# Side-chain substitutions in a minibinder against a TetR family regulator

The target was a TetR family transcriptional regulator from Bacillota. Its site was a patch of helices and adjoining loops where aromatic and charged side chains lay close together.

Target sequence: MKHKNVTNEMIRDYVVEALLILMHTKDYNNITIGQITEKAGVNRSTYYRNFDSKEDIIRRFYARLLEKSLDSMDENVKASTRSYLRVHFNTFYEKKDELLLIHKAGLSYLLLDVLNMIFIDKQHLEHDFIKEISVYYHTGGIFNSFLLWFEKGMSISPDDFASICAEIYPSEKKPMLPILLQKKNK

Starting design, a 70-residue minibinder: MSRDVSARAVRQDPEFRAMARRLGLDPDEPRMDELAEDFFDYLENGGPDDFDPGVIALAALVERRERAAA

Here is the predicted structure of the unmutated complex.
Amino acid sequence: MKHKNVTNEMIRDYVVEALLILMHTKDYNNITIGQITEKAGVNRSTYYRNFDSKEDIIRRFYARLLEKSLDSMDENVKASTRSYLRVHFNTFYEKKDELLLIHKAGLSYLLLDVLNMIFIDKQHLEHDFIKEISVYYHTGGIFNSFLLWFEKGMSISPDDFASICAEIYPSEKKPMLPILLQKKNK
Amino acid sequence: MSRDVSARAVRQDPEFRAMARRLGLDPDEPRMDELAEDFFDYLENGGPDDFDPGVIALAALVERRERAAA
């Protein structure tokens, strides 16, 4: 009685899981699309409809983590930098083994693509280059903080990491680069 | 989501590129866009995704386009 109730989102998740399973025993560069689709139980043409490349599968993994943490937040959590970061870092920590596997494969740079895609609102920034470069700078700093956490084997707990980053990261209450450039005489 | 997106994914697949090279084709030449679309359509219409039959199918698709261009 197995009829097609499978959504494109579920298909994409099957493909992500398949790639991550294969990466436990195979070098990423040697994993073929055919191996991924066989493991995932999907046709190769289904893969072509959903992904441009193997790297897009990894981008999907990161995007799902960020979306999951964002969808779990209410406005009170979002208003506090520490609470906001705590939810994100705990969500990532649930996938520690997968994140470290991706990091060891040299693929963590793909997280920056996803951070830029999800958090940079180009339409609202197109008329203010100083604000635009500041947002890219901030996102780059967040990304590099993730890289350090991965490089340390994520040994710092997500709660402690959130507390540390909350003191350092810019926010509406303590912006970094654009406010410093505008308020250096203070 | 479109045929352009799917054809791009086909062209980037190292296995497809290897099939093209086995047939003496340059996988980066411009006509590969249309061949990738044809190969995607082949798979969508129930073509096997074992690449030995895929090489034969791609050869047939190349031949059809060369005949149509004459």

Within the site, the target's Tyr48 and Ile33 offered packing surface, Arg44 and Arg49 supplied positive charge, and a loop carried the negatively charged Asp52. All structures and binding outcomes described here were computed, and none came from an assay. Each trial made one substitution in the incumbent, the best design up to that point.

## Trial 1: valine 10 to aspartate

Changing valine 10 to aspartate, in the binder's first helix, was predicted to weaken binding greatly. Val10 had rested against the target's Tyr48, and the variant had no reliable bound pose. A carboxylate was probably costly to bury against that ring.

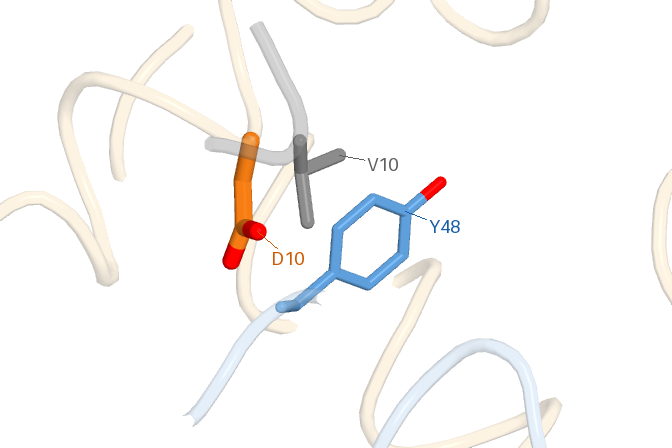
Valine 10 to aspartate, overlaid on the earlier pose, with the old side chain gray, the new one orange and target Tyr48 blue. Throughout, dashed lines are the polar contacts of just the one model drawn; a bond that most other predictions lack is treated as absent in the text.

## Trial 2: aspartate 13 to phenylalanine

Aspartate 13 to phenylalanine, in the loop after the first helix, was predicted to weaken binding severely. Asp13 had formed a salt bridge with target Arg44, hydrogen-bonded to Tyr48 and packed against Ile33 and Tyr48. A phenyl ring could supply neither polar interaction, which may explain why the variant could not be placed with confidence.

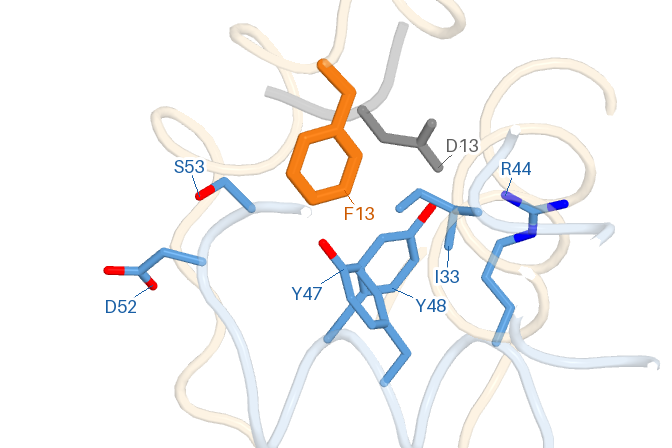
Aspartate 13 to phenylalanine, overlaid on the earlier pose near target Ile33, Arg44 and Tyr48.

## Trial 3: valine 10 to tyrosine

Much weaker binding was predicted for valine 10 to tyrosine. Valine's contact with target Tyr48 gave way to an uncertain pose. Together with the aspartate result, this suggested that the position needed a side chain both compact and nonpolar.

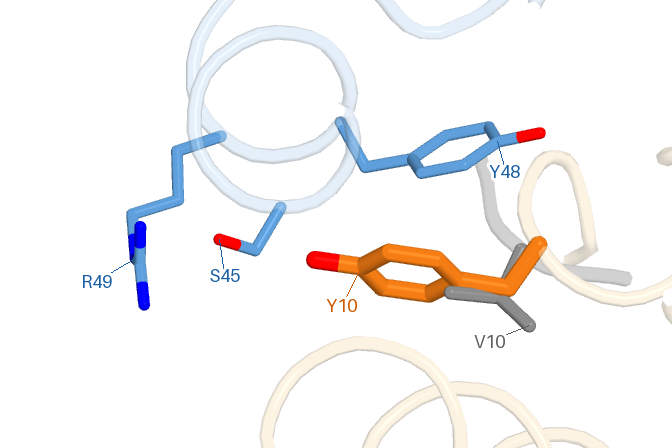
Valine 10 to tyrosine, with target Ser45, Tyr48 and Arg49.

## Trial 4: valine 5 to arginine

Valine 5 to arginine, in the first helix, was predicted to strengthen binding, and the variant became the incumbent. Val5 had only grazed target Asp52. Arg5 formed a salt bridge with it and a hydrogen bond to the backbone of target Asn50, so a polar side chain appeared better suited to this edge of the site.

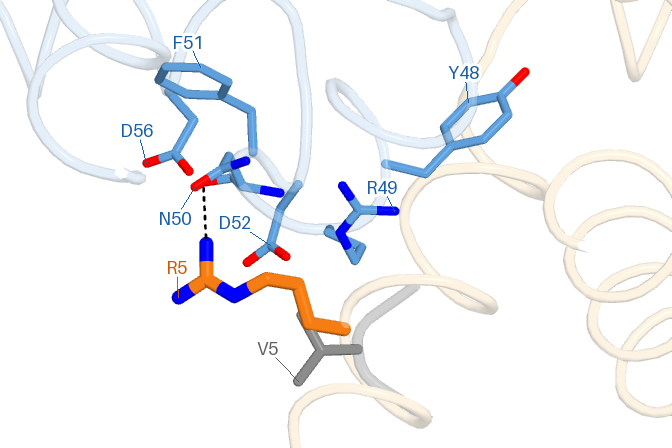
Valine 5 to arginine, with target residues including Asn50, Phe51 and Asp52.

## Trial 5: aspartate 13 to asparagine

The substitution of aspartate 13 to asparagine was predicted to weaken binding sharply. Where Asp13 had engaged target Ile33, Arg44 and Tyr48, no dependable pose remained. Asparagine preserved the approximate size and some hydrogen-bonding capacity, pointing to the negative charge facing Arg44 as the likely requirement.

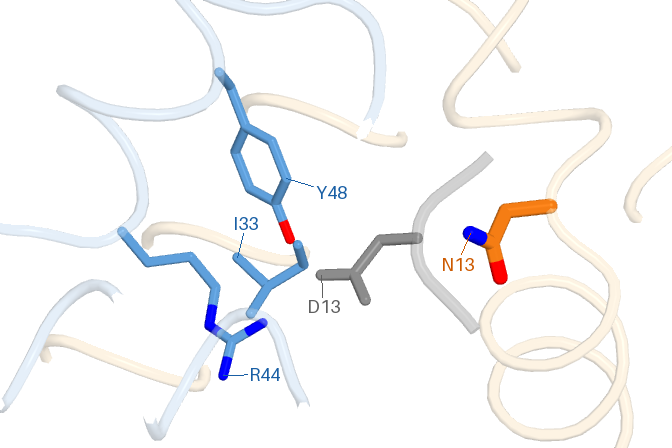
Aspartate 13 to asparagine, overlaid on the earlier pose with target Ile33, Arg44 and Tyr48.

## Trial 6: phenylalanine 40 to arginine

In the third helix, phenylalanine 40 to arginine was predicted to weaken binding greatly. Phe40 had lain against target Ser45, Tyr48 and Arg49, whereas the variant found no convincing placement. The substitution removed a broad nonpolar surface and brought positive charge near Arg49, and either could have contributed.

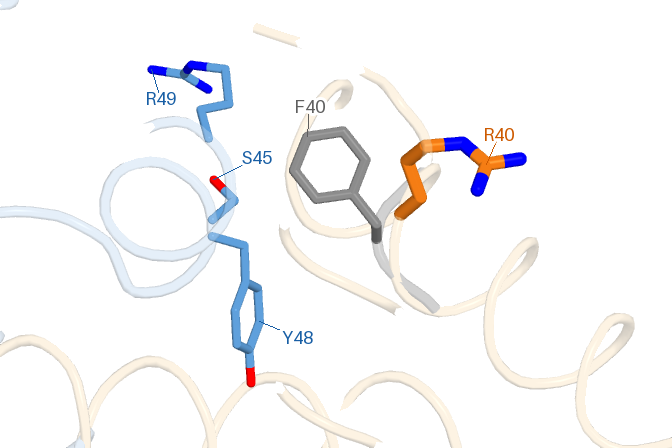
Phenylalanine 40 to arginine, overlaid on the earlier pose with target Ser45, Tyr48 and Arg49.

## Trial 7: leucine 43 to phenylalanine

Leucine 43 to phenylalanine, also in the third helix, left predicted binding essentially unchanged and was not kept. Leu43 had touched target Tyr48, and the larger ring reached Arg44 as well. Binder Asp49 exchanged a hydrogen bond to the Arg44 backbone for a salt bridge with its side chain. Meanwhile, binder Glu15 lost its hydrogen bond to the target's Gly34 backbone, and binder Glu44 stopped packing against target Ser45. The gains and losses may have cancelled.

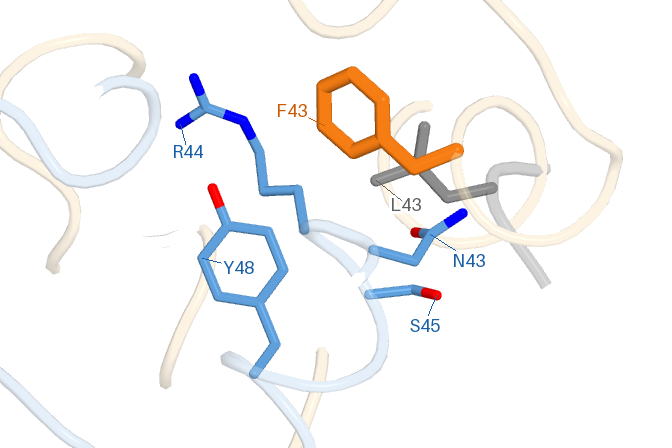
Leucine 43 to phenylalanine, with target Asn43, Arg44, Ser45 and Tyr48.

## Trial 8: arginine 5 to asparagine

Binding was predicted to stay about level with arginine 5 to asparagine, so the incumbent retained arginine. Asn5 only brushed target Arg49 and Asp52, giving up the Asp52 salt bridge and the Asn50 backbone bond. The contacts did not explain this tolerance, which cautioned against crediting arginine's earlier gain to the salt bridge alone.

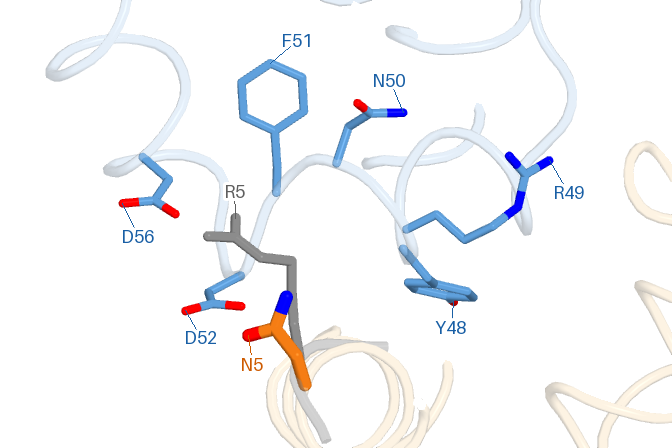
Arginine 5 to asparagine, with target residues including Arg49, Asn50 and Asp52.

## Trial 9: glutamate 15 to arginine

Glutamate 15 to arginine, in the second helix, was predicted to weaken binding drastically. Glu15 had paired with target Arg44, contacted Thr32 and accepted a hydrogen bond from the Gly34 backbone. The variant lacked a trustworthy pose, plausibly because arginine would repel Arg44 and could not accept that bond.

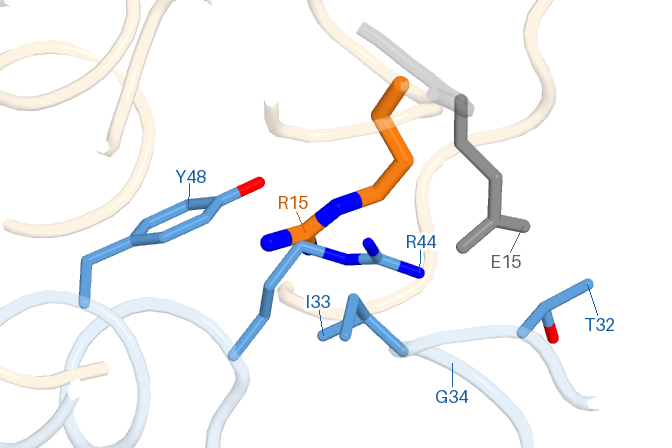
Glutamate 15 to arginine, overlaid on the earlier pose near target Thr32, Gly34 and Arg44.

## Trial 10: arginine 8 to glycine

Arginine 8 to glycine, in the first helix, was predicted to weaken binding greatly. Arg8 had made a salt bridge with target Asp52, and no reliable pose emerged without it. Losing that pairing could have been responsible, as could glycine's tendency to loosen a helix.

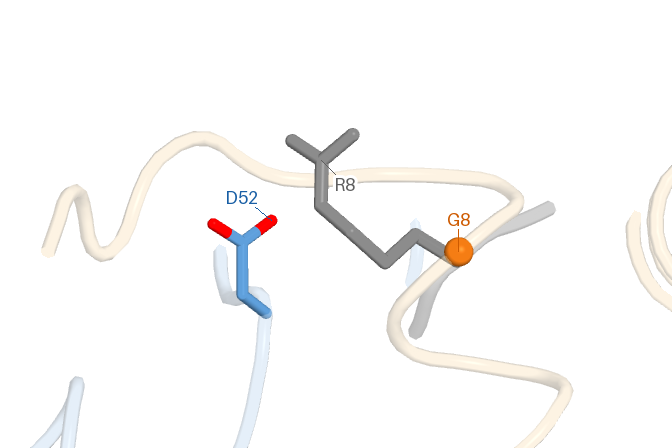
Arginine 8 to glycine, overlaid on the earlier pose with target Asp52.

## Trial 11: arginine 5 to isoleucine

Weaker binding was predicted for arginine 5 to isoleucine. Arginine's bonds to target Asn50 and Asp52 gave way to an uncertain placement. Like the original valine, isoleucine was branched and nonpolar, and presumably suited these polar surroundings less well than arginine or asparagine.

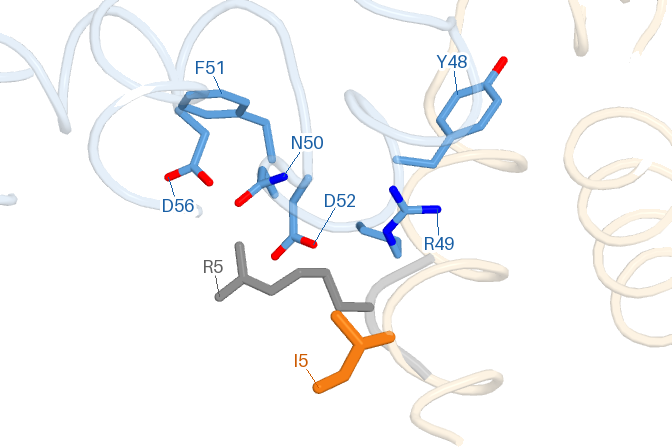
Arginine 5 to isoleucine, with target residues including Asn50, Phe51 and Asp52.

## Trial 12: serine 6 to isoleucine

Serine 6 to isoleucine, in the first helix, was predicted to strengthen binding and was carried forward. Ser6 had contacted target Tyr48, whereas Ile6 leaned on Arg49. Binder Arg5 gained hydrogen bonds to the backbones of both those residues, and binder Leu43 gained contact with target Arg44. The benefit may therefore have come from a small reseating of the binder as well as from isoleucine's own packing.

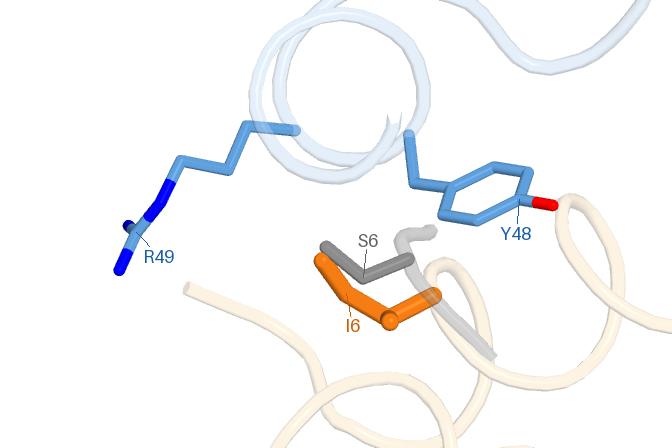
Serine 6 to isoleucine, with target Tyr48 and Arg49.

## Trial 13: arginine 8 to glycine

Made in the incumbent that now carried Ile6, arginine 8 to glycine was predicted to strengthen binding and was kept. Arg8 no longer had a persistent target contact, and Gly8 made none. Elsewhere, binder Leu43 lost contact with target Ser45, and binder Phe51 with target Arg44, so the contacts did not account for the gain. Unlike in trial 10, however, position 8 had no salt bridge to lose, which may explain why the earlier penalty disappeared.

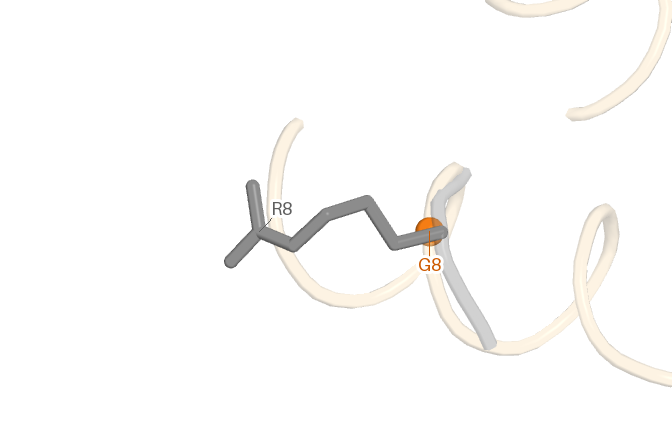
Arginine 8 to glycine, with no target residue near enough to be drawn.

## Trial 14: alanine 9 to lysine

Alanine 9 to lysine, in the first helix, was predicted to weaken binding. Ala9 had sat against target Tyr48 and Asp52. Lys9 kept those contacts, reached target Phe51, and added a salt bridge with Asp52 and a hydrogen bond to the Tyr48 backbone. Binder Leu43 also gained a backbone hydrogen bond to target Asn43. However, binder Arg5 lost its bonds to the target backbone at Tyr48, Arg49 and Phe51, suggesting that lysine displaced interactions worth more than those it added.

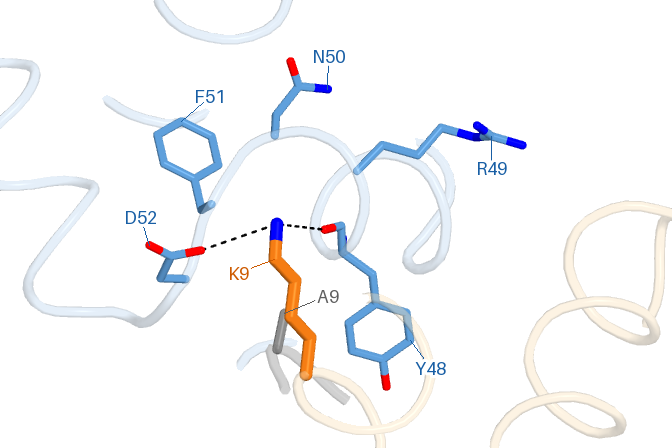
Alanine 9 to lysine, with target residues including Tyr48, Phe51 and Asp52.

## Trial 15: arginine 5 to methionine

Arginine 5 to methionine was predicted to weaken binding severely. Arg5 had bonded to the target backbone at Tyr48, Arg49 and Phe51 while packing and forming a salt bridge with Asp52. Met5 held no lasting contact, probably because it offered length without charge or hydrogen-bond donors.

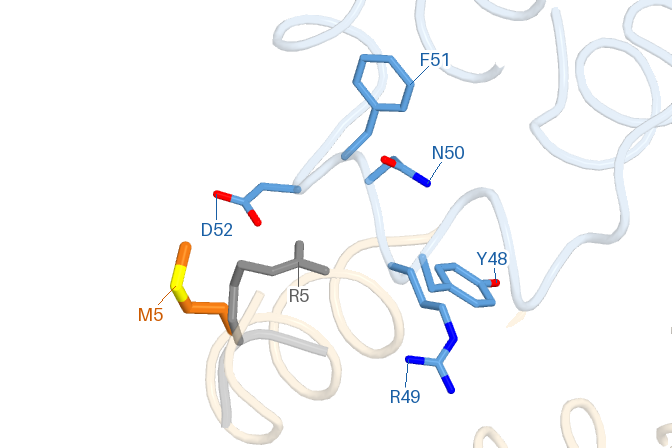
Arginine 5 to methionine, with target residues including Tyr48, Arg49, Phe51 and Asp52.

## The design with Arg5, Ile6 and Gly8

The best design came from trial 13 and combined valine 5 to arginine, serine 6 to isoleucine and arginine 8 to glycine. It was predicted to bind far more strongly than the starting design, and its interface was modelled with confidence.

Final sequence: MSRDRIAGAVRQDPEFRAMARRLGLDPDEPRMDELAEDFFDYLENGGPDDFDPGVIALAALVERRERAAA

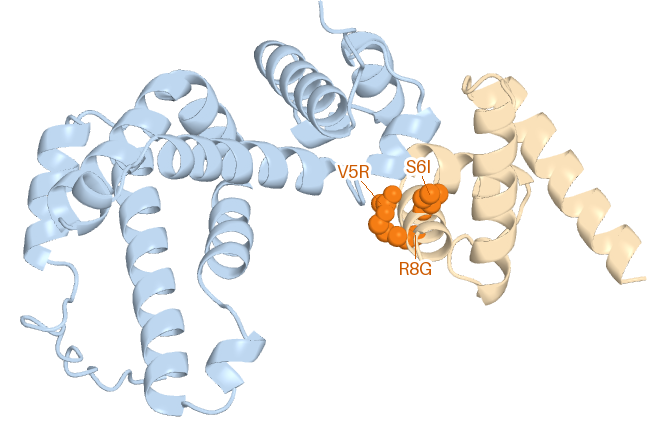
The whole final complex, with the target pale blue, the binder pale orange and the side chains that differ from the start as orange spheres.

## What the target wanted from a binder

The predictions favored nonpolar packing around target Tyr48, supplied by binder Ala9, Val10, Phe40 and Leu43. Compact side chains fared best at positions 9 and 10, while position 43 tolerated a ring. They also favored acidic partners for the target's arginines: binder Asp13, Glu15 and Asp49 paired with target Arg44, and binder Glu44 with target Arg49, although only positions 13 and 15 were tested.

Near target Asp52, the predictions favored a polar residue at binder position 5. Arginine reached both that carboxylate and the nearby backbone, though asparagine did about as well in an earlier incumbent. Isoleucine was preferred to serine at position 6, despite not being among the final contacts, and glycine at position 8 helped only once Ile6 was present.

The predictions argued against charge at binder positions 9, 10 and 40, bulk at 10, nonpolar side chains at 5, and removing or reversing the negative charge at 13 or 15.